Biochemist: The target is a HigB family toxin from a type II toxin-antitoxin system of Hymenobacter, and the binder is a nanobody, numbered sequentially along its chain.

Target: MVIIKLQPLRDFIAAYPDARASLSQWITTVEQADWGTPNELKSVYPNASLVANDRVVFNISGNRYRLVVLIIYRVRTVFIRFIGPHSAYDQLDVATV

Starting nanobody: EVQLVESGGGLVRAGGSLRLSCAASLRIDSSDFIVVGWFRQDPGKEREFVAAIQGRRGITSYPDSVKGRFTISKDNARNAVYLQMNNLKPEDTAVYYCAVNLAESDTGDDSFYWGQGTQVTVSS

Backbone model:
Amino acid sequence: MVIIKLQPLRDFIAAYPDARASLSQWITTVEQADWGTPNELKSVYPNASLVANDRVVFNISGNRYRLVVLIIYRVRTVFIRFIGPHSAYDQLDVATV
Amino acid sequence: EVQLVESGGGLVRAGGSLRLSCAASLRIDSSDFIVVGWFRQDPGKEREFVAAIQGRRGITSYPDSVKGRFTISKDNARNAVYLQMNNLKPEDTAVYYCAVNLAESDTGDDSFYWGQGTQVTVSS
């Protein structure tokens, strides 16, 4: 999969160093993945939440952080939409972020 | 209106090469959210992902089945996307489709705009 863009994740790790291991593993896994369907993603990340408008929510560093992405599976592209603490995530409209 | 026109298909022997072209009616480099892809379809099967290019940044993606043999590229001045297919195999025989997704305002597979397709036939 291609991730657009990595810089927000690097900036987040600088601000929240305890996210580094979890986010770095997520980046490596996604970059090497070839998910053409949501089911293929769920086989690797069974706890990921599939949301409306092709949004997917990942837990980062346990339950401390939420990562929201938009996935266009047919072109193997992942857009970073939000990364932040659980409290900031609770205020989002995830389907439109 | 988004329009995509494929050309360059044909009959080629195994081990040969073809170059497909996709002329787009939109500027493919106008946004980070524009992704252009090539797909192929065998009769009675779903369309299979072949290659993608991000319109602005030019980042490319390929499945393992074509990696190292196929190259997607773009020409911003011509609003065109290309698929260079080398070392062709009989298994590459399919109708090849160009498609674009505009992820900024529409996020599902139903938001794809498709060309009409071009036939590629690889004989043994």

Where is the site?

Structural biologist: It spans target strands carrying Val2, Ile4, Ile72 and Phe79, and loops carrying Lys5, Arg74 and Val75. All structures and outcomes here are computed, and none is a measurement.

Biochemist: Is binding gained or reduced with the binder changes Ser61→Leu, Asn101→Pro and Phe112→Tyr?

Structural biologist: Sharply reduced, by prediction. Originally, Ser61 in CDR2 grazes target Val2 and Arg76. In CDR3, Asn101 meets target Ile72, and Phe112 lies against Ile72, Arg74 and Val75. The mutant has no reliable pose, so the cause is unclear.

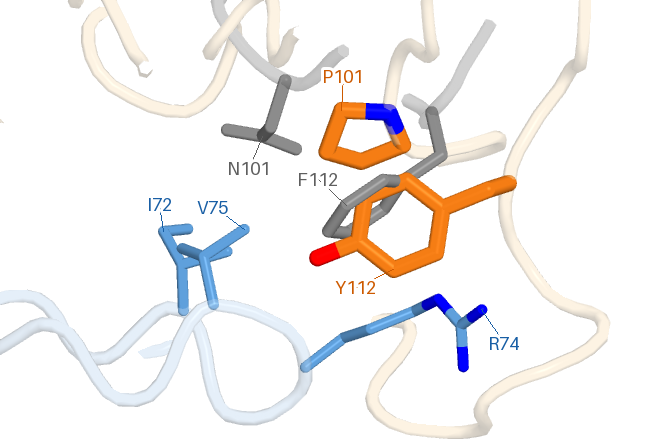
Phe112→Tyr and Asn101→Pro near target Ile72, Arg74 and Val75, with old side chains gray, new ones orange and target residues blue. In every panel, a dashed line is a polar contact in that particular model; the description keeps to bonds found in a majority of the models.

Biochemist: Does the Arg57→Met, Ala103→Arg, Phe112→Leu mutant hold on more tightly?

Structural biologist: Seemingly not; its predicted grip loosens. Methionine removes a positive CDR2 charge beside target Lys5, but arginine might crowd Ala103's spot against target Phe79, and leucine offers less surface than Phe112. The new contacts are uncertain.

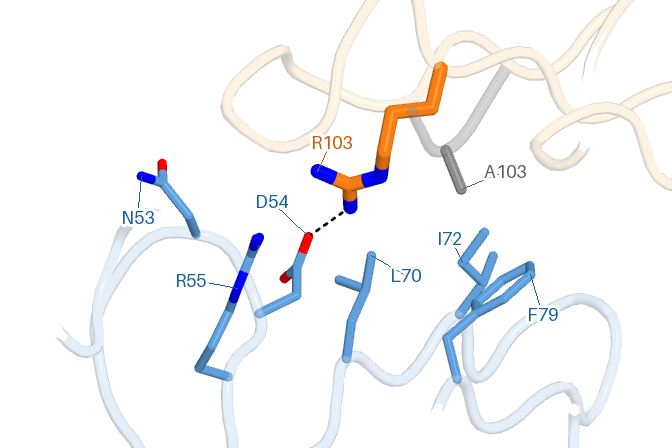
Ala103→Arg near target Leu70, Ile72 and Phe79.

Biochemist: Tighter or looser after Asp32→Gly, Ser61→Gly and Thr107→Val?

Structural biologist: Much looser in the model, with no trustworthy placement. Glycine cannot keep the salt bridge from CDR1's Asp32 to target Lys5, and valine lacks the hydroxyl of Thr107, which sits by target Asn53. Any of the changes could contribute.

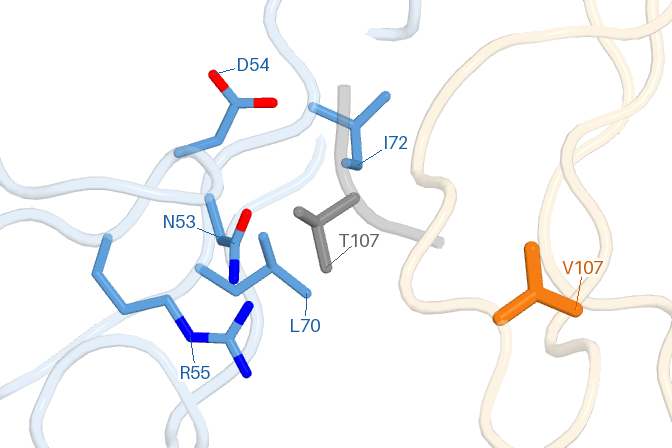
Thr107→Val, overlaid on the earlier pose, near target Asn53, Asp54 and Ile72.

Biochemist: Do Ile34→Gln, Gly58→Ser and Thr107→Asp make it stickier?

Structural biologist: No, far less sticky, as computed. Only Thr107 has a steady target contact beforehand, though the other changes might disturb CDR1 and CDR2 internally. No dependable pose emerges to settle it.

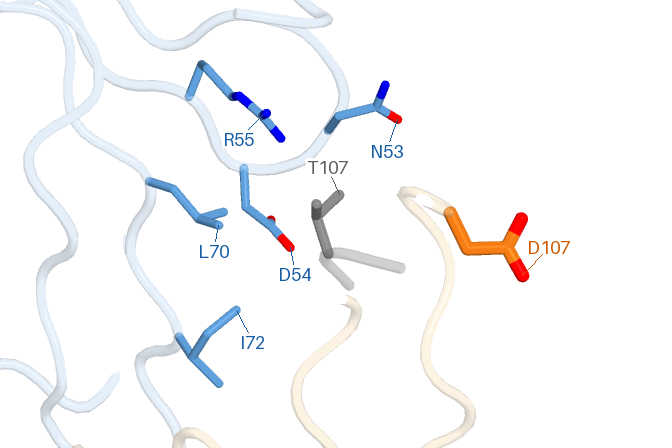
Thr107→Asp, overlaid on the earlier pose, near target Asn53, Asp54 and Arg55.

Biochemist: Asp32→Tyr, Ile59→Gly and Ala103→Gly: good idea or bad for binding?

Structural biologist: Predicted binding drops. The changes remove the charge pairing with target Lys5 and the side chains touching target Val2 and Phe79. That may explain it, though the mutant's position is unresolved.

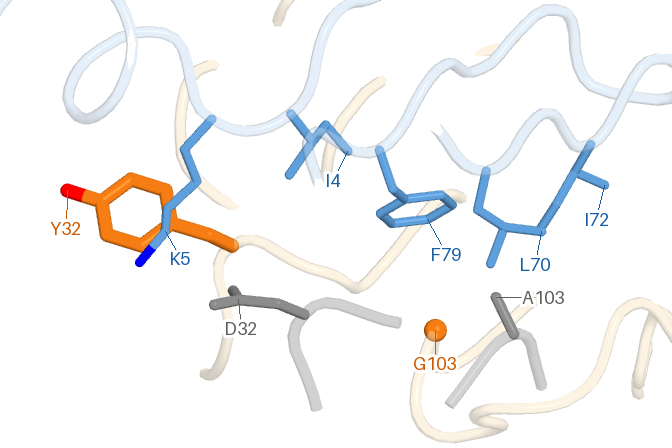
Asp32→Tyr and Ala103→Gly near target Lys5 and Phe79.

Biochemist: Imagine only Ser61→Ala. How would affinity compare?

Structural biologist: Lower predicted affinity than the start, still the best design so far. Serine only brushes target Val2 and Arg76, yet alanine leaves the docking uncertain. I infer that the hydroxyl matters.

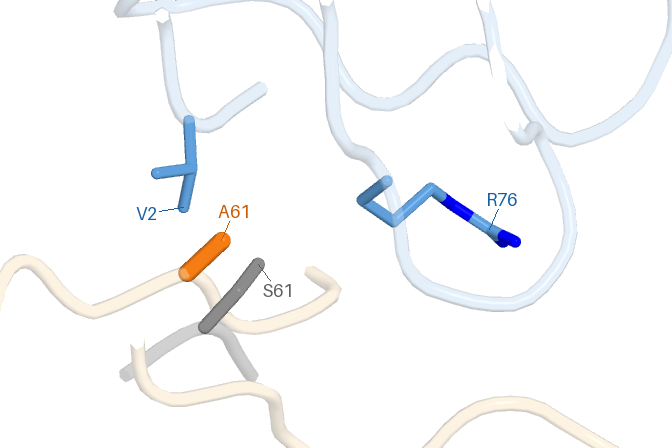
Ser61→Ala near target Val2 and Arg76.

Biochemist: Is binding gained or reduced with Phe33→Tyr, Ile59→Tyr and Asn101→His?

Structural biologist: Gained, in the prediction, and all three carry forward. Tyr33 in CDR1 keeps target Phe79, His101 keeps target Ile72, and Tyr59 reaches target Ile4 as well as Val2. Binder Thr107 also meets Ile72 now. Broader cover of these hydrophobic strands plausibly helps, but no single change can be credited.

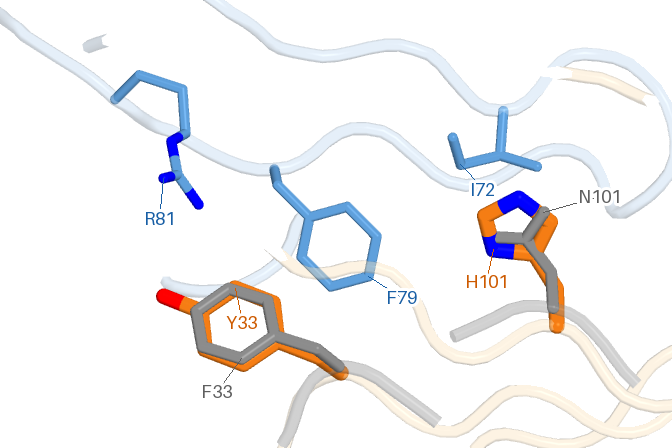
Phe33→Tyr and Asn101→His near target Ile72, Phe79 and Arg81.

Biochemist: Does adding Ala103→Tyr, Ser105→Asn and Thr107→Asn tighten the hold?

Structural biologist: Apparently not; the modelled hold weakens. Tyr103 gains target Leu70 and a hydrogen bond to target Arg55, but position 105 loses its backbone bond to Arg55, and position 107 leaves Leu70 and Ile72. Binder Phe112 and Trp114 lose contacts too, suggesting that CDR3 shifts.

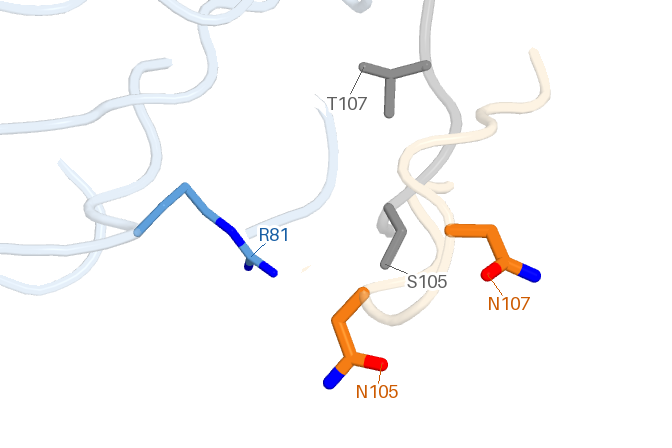
Thr107→Asn and Ser105→Asn near target Arg81, with the old binder overlaid on the new pose.

Biochemist: Tighter or looser with Thr107→Asp alone?

Structural biologist: Far looser by prediction, without a credible pose. Threonine rests against target Leu70 and Ile72 here, and a carboxylate is probably costly if the loop holds it against those hydrocarbons.

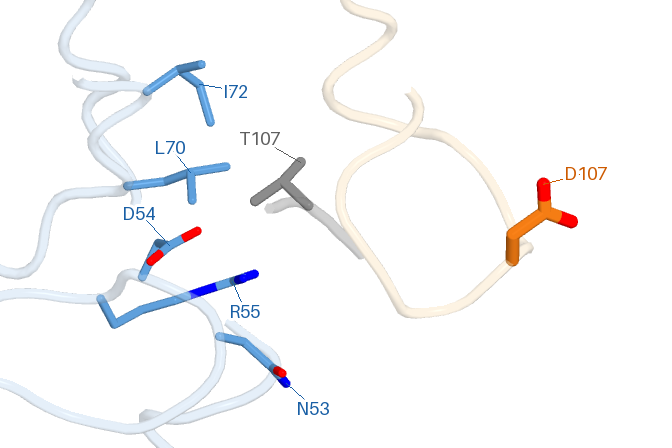
Thr107→Asp, overlaid on the earlier pose, near target Leu70 and Ile72.

Biochemist: Do Tyr33→Phe, Tyr59→Ile and Ser105→Pro make it stickier?

Structural biologist: No, less sticky in the model. Phe33 retains target Phe79, but Ile59 gives up target Ile4. Pro105 touches target Leu70 while losing the backbone bond to Arg55, and binder Thr107 leaves target Ile72. This fits the tyrosines being useful, though proline confounds the comparison.

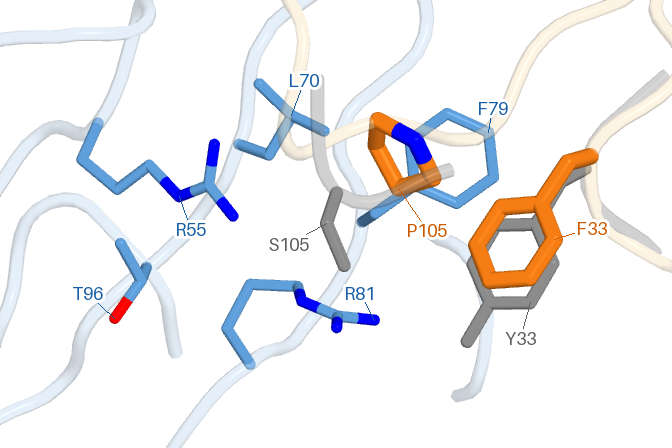
Ser105→Pro and Tyr33→Phe near target Arg55, Leu70 and Phe79.

Biochemist: Val35→Ile, Arg57→Asp and Thr107→Asp: good idea or bad?

Structural biologist: Predicted affinity rises, making this the best design so far. The larger Ile35 in CDR1 keeps target Val75 and reaches Phe79. Asp57 turns repulsion from target Lys5 into a salt bridge. Asp107 has no steady contact, while binder Asp106 now meets target Ile72. Perhaps this loop arrangement spares Asp107 the penalty it brings alone, or its companions outweigh it.

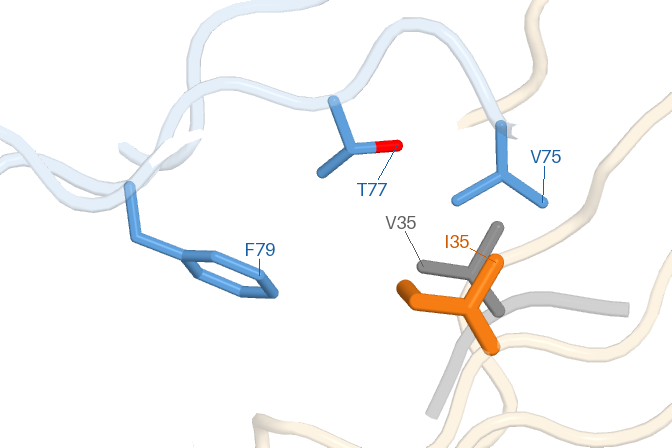
Val35→Ile near target Val75, Thr77 and Phe79.

Biochemist: Imagine that design with Glu104→Trp, Asp106→Leu and Asp109→Gly. How does it compare?

Structural biologist: Its computed affinity is lower. These CDR3 changes remove the salt bridges from Glu104 to target Arg81 and from Asp109 to target Arg74. Leu106 trades contacts with target Asp54 and Ile72 for a backbone bond to Asn53. Losing so much negative charge near arginines probably hurts.

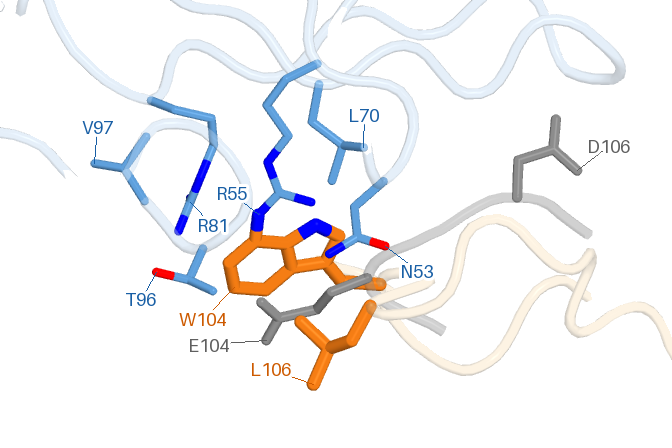
Asp106→Leu and Glu104→Trp near target Asn53, Arg55 and Arg81, with the old binder overlaid on the new pose.

Biochemist: Is binding gained or reduced with Asp57→Thr?

Structural biologist: Reduced, the model says. Neutral threonine loses the salt bridge to target Lys5 and finds no replacement. This lone change suggests that the negative charge contributes, beyond merely removing arginine's repulsion.

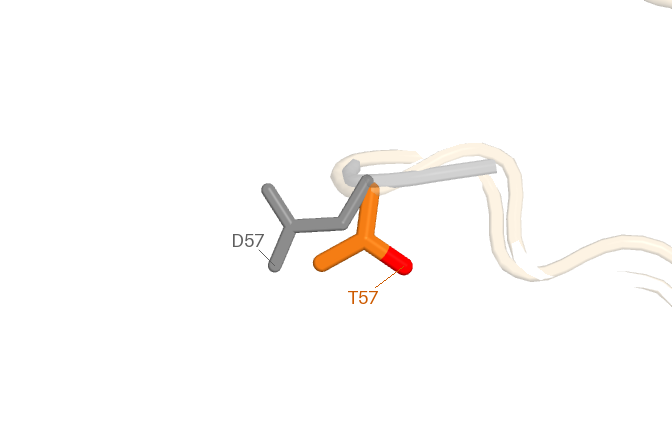
Asp57→Thr, with the old binder overlaid on the new pose and no target residue close enough to draw.

Biochemist: Does the Tyr59→Pro, Glu104→Met, Phe112→Asn mutant grip more tightly?

Structural biologist: Seemingly not; the predicted grip slackens. Pro59 keeps target Val2 but loses Ile4 and Lys5. Met104 touches target Leu70 and Arg81 but cannot form the salt bridge. Asn112 loses target Val75 and only skims Arg74. Lost aromatic surface and lost charge could both matter.

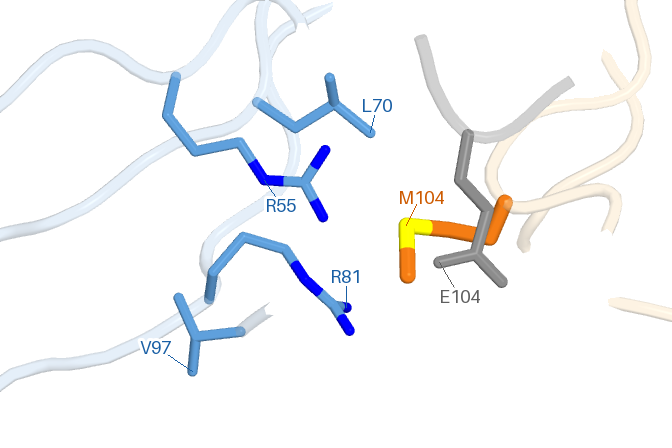
Glu104→Met near target Arg55, Leu70 and Arg81.

Biochemist: Tighter or looser after Leu102→Asp?

Structural biologist: Tighter by prediction, so it joins the best design so far. Neither residue steadily touches the target. Binder Ala103 gains target Ile72 and Phe79, while binder Asp106 leaves Ile72 and Asp109 loses its bridge to target Arg74. I infer an indirect effect on CDR3's shape.

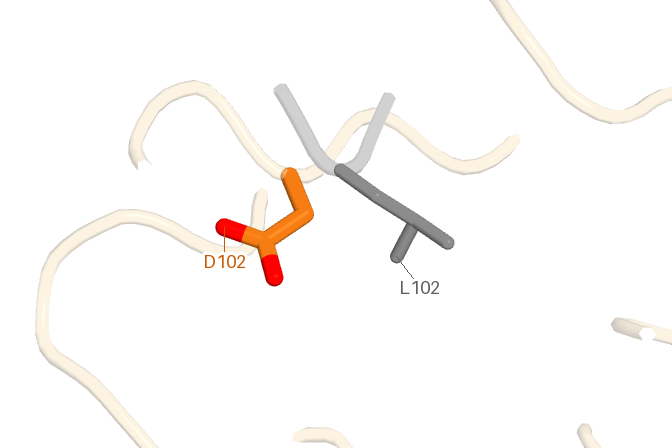
Leu102→Asp, with no target residue close enough to draw.

Biochemist: Does Ser105→Glu make it stickier?

Structural biologist: No, about equally sticky as modelled, and serine stays. Neither side chain engages the target in this design, so the added charge seems to lack a partner.

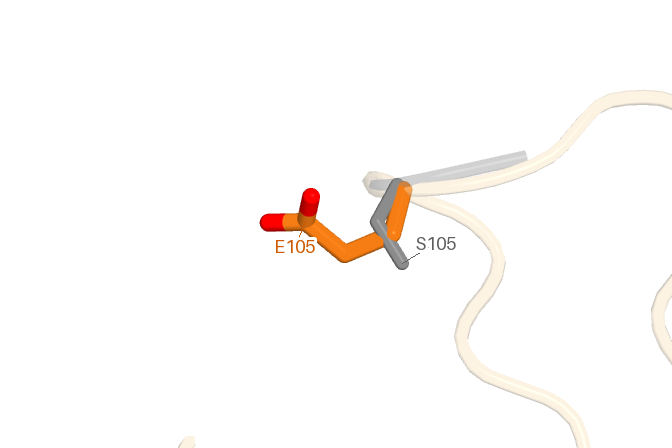
Ser105→Glu, with no target residue close enough to draw.

Biochemist: Ile35→Val, Asp57→Arg and Asp110→Glu: good idea or bad?

Structural biologist: Predicted binding falls steeply. Val35 loses target Phe79, Arg57 again puts positive charge beside target Lys5, and Glu110 loses a faint contact with target Arg74. Both binder tyrosines, 33 and 59, also shed contacts. The charge reversal is a likely contributor, given the threonine result.

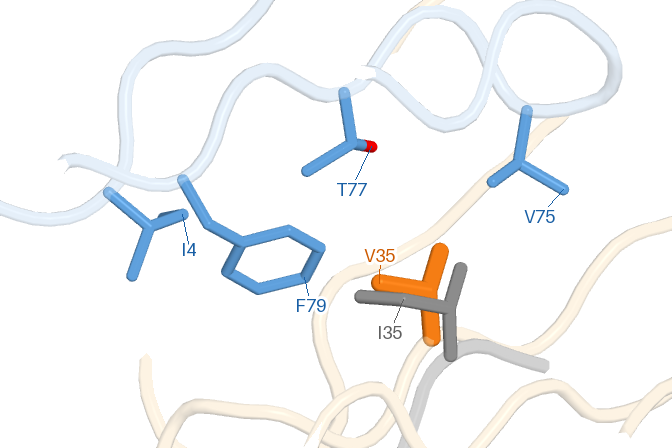
Ile35→Val near target Val75, Thr77 and Phe79.

Biochemist: Imagine only Asp109→Ser. How would affinity compare?

Structural biologist: Predicted affinity is roughly unchanged, so aspartate stays. It has no steady partner here, whereas serine hydrogen-bonds to target Asp54. Those bonds may only repay the cost of shedding water.

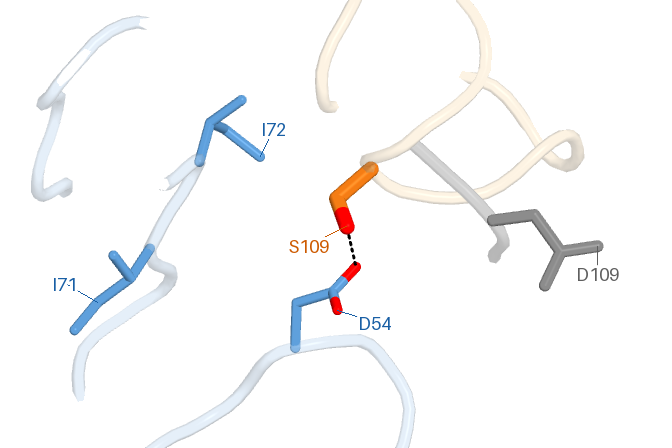
Asp109→Ser near target Asp54 and Ile72, with the old binder overlaid on the new pose.

Biochemist: Is binding gained or reduced with Tyr33→Val, Ser61→Arg and Phe112→Leu?

Structural biologist: Greatly reduced, by prediction. Arg61 gains a salt bridge to target Asp34 but loses serine's hydrogen bond to the target's Val75 backbone. Val33 loses tyrosine's hydrogen bond to target Arg81, and Leu112 keeps target Arg74 but loses Ile72 and Val75. The new bridge apparently cannot offset these losses.

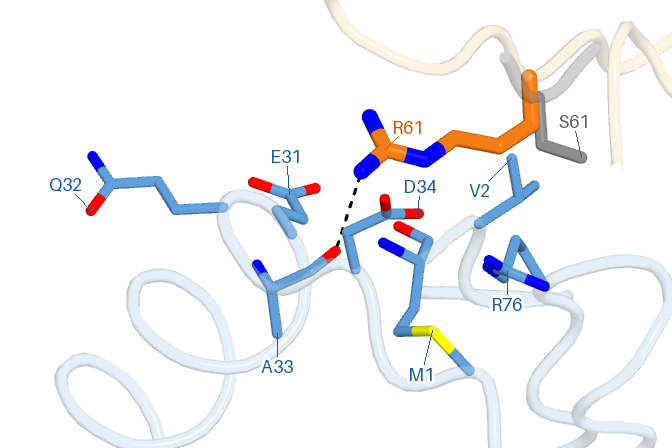
Ser61→Arg near target Val2, Asp34 and Arg76.

Biochemist: Which design is best overall?

Structural biologist: The one combining Phe33→Tyr, Val35→Ile, Arg57→Asp, Ile59→Tyr, Asn101→His, Leu102→Asp and Thr107→Asp. Its predicted binding is far better than the start's, with moderate confidence in the interface.

Final sequence: EVQLVESGGGLVRAGGSLRLSCAASLRIDSSDYIIVGWFRQDPGKEREFVAAIQGRDGYTSYPDSVKGRFTISKDNARNAVYLQMNNLKPEDTAVYYCAVHDAESDDGDDSFYWGQGTQVTVSS

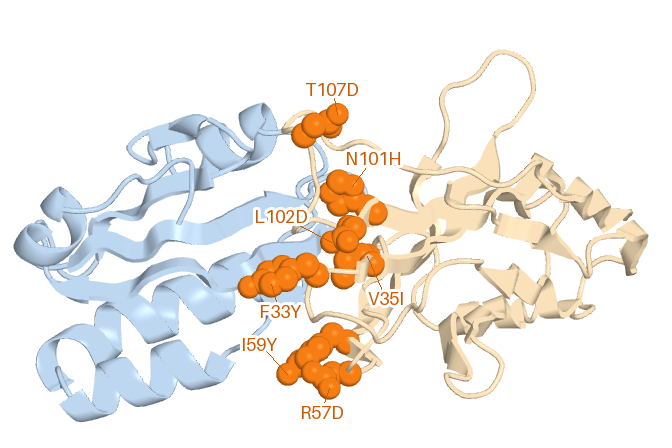
The final complex, with the target pale blue, the binder pale orange and side chains differing from the start as orange spheres.

Biochemist: So what does this target want from a binder?

Structural biologist: The predictions favor hydrophobic cover with well-placed polar partners. Binder Tyr33 and Ile35 cover target Phe79, Tyr59 spans target Val2 and Ile4, and His101 and a small Ala103 meet target Ile72. Binder Phe112 and the framework's Phe39 and Phe49 surround target Arg74 and Val75. Most of these preferences rest on grouped changes or contacts alone.

Single changes support an acid at binder position 57 facing target Lys5, serine's hydroxyl at 61, and aspartate over leucine at 102, probably for loop shape. The predictions argue against positive charge beside target Lys5, shrinking the binder's aromatics, and holding a carboxylate against target Leu70 and Ile72.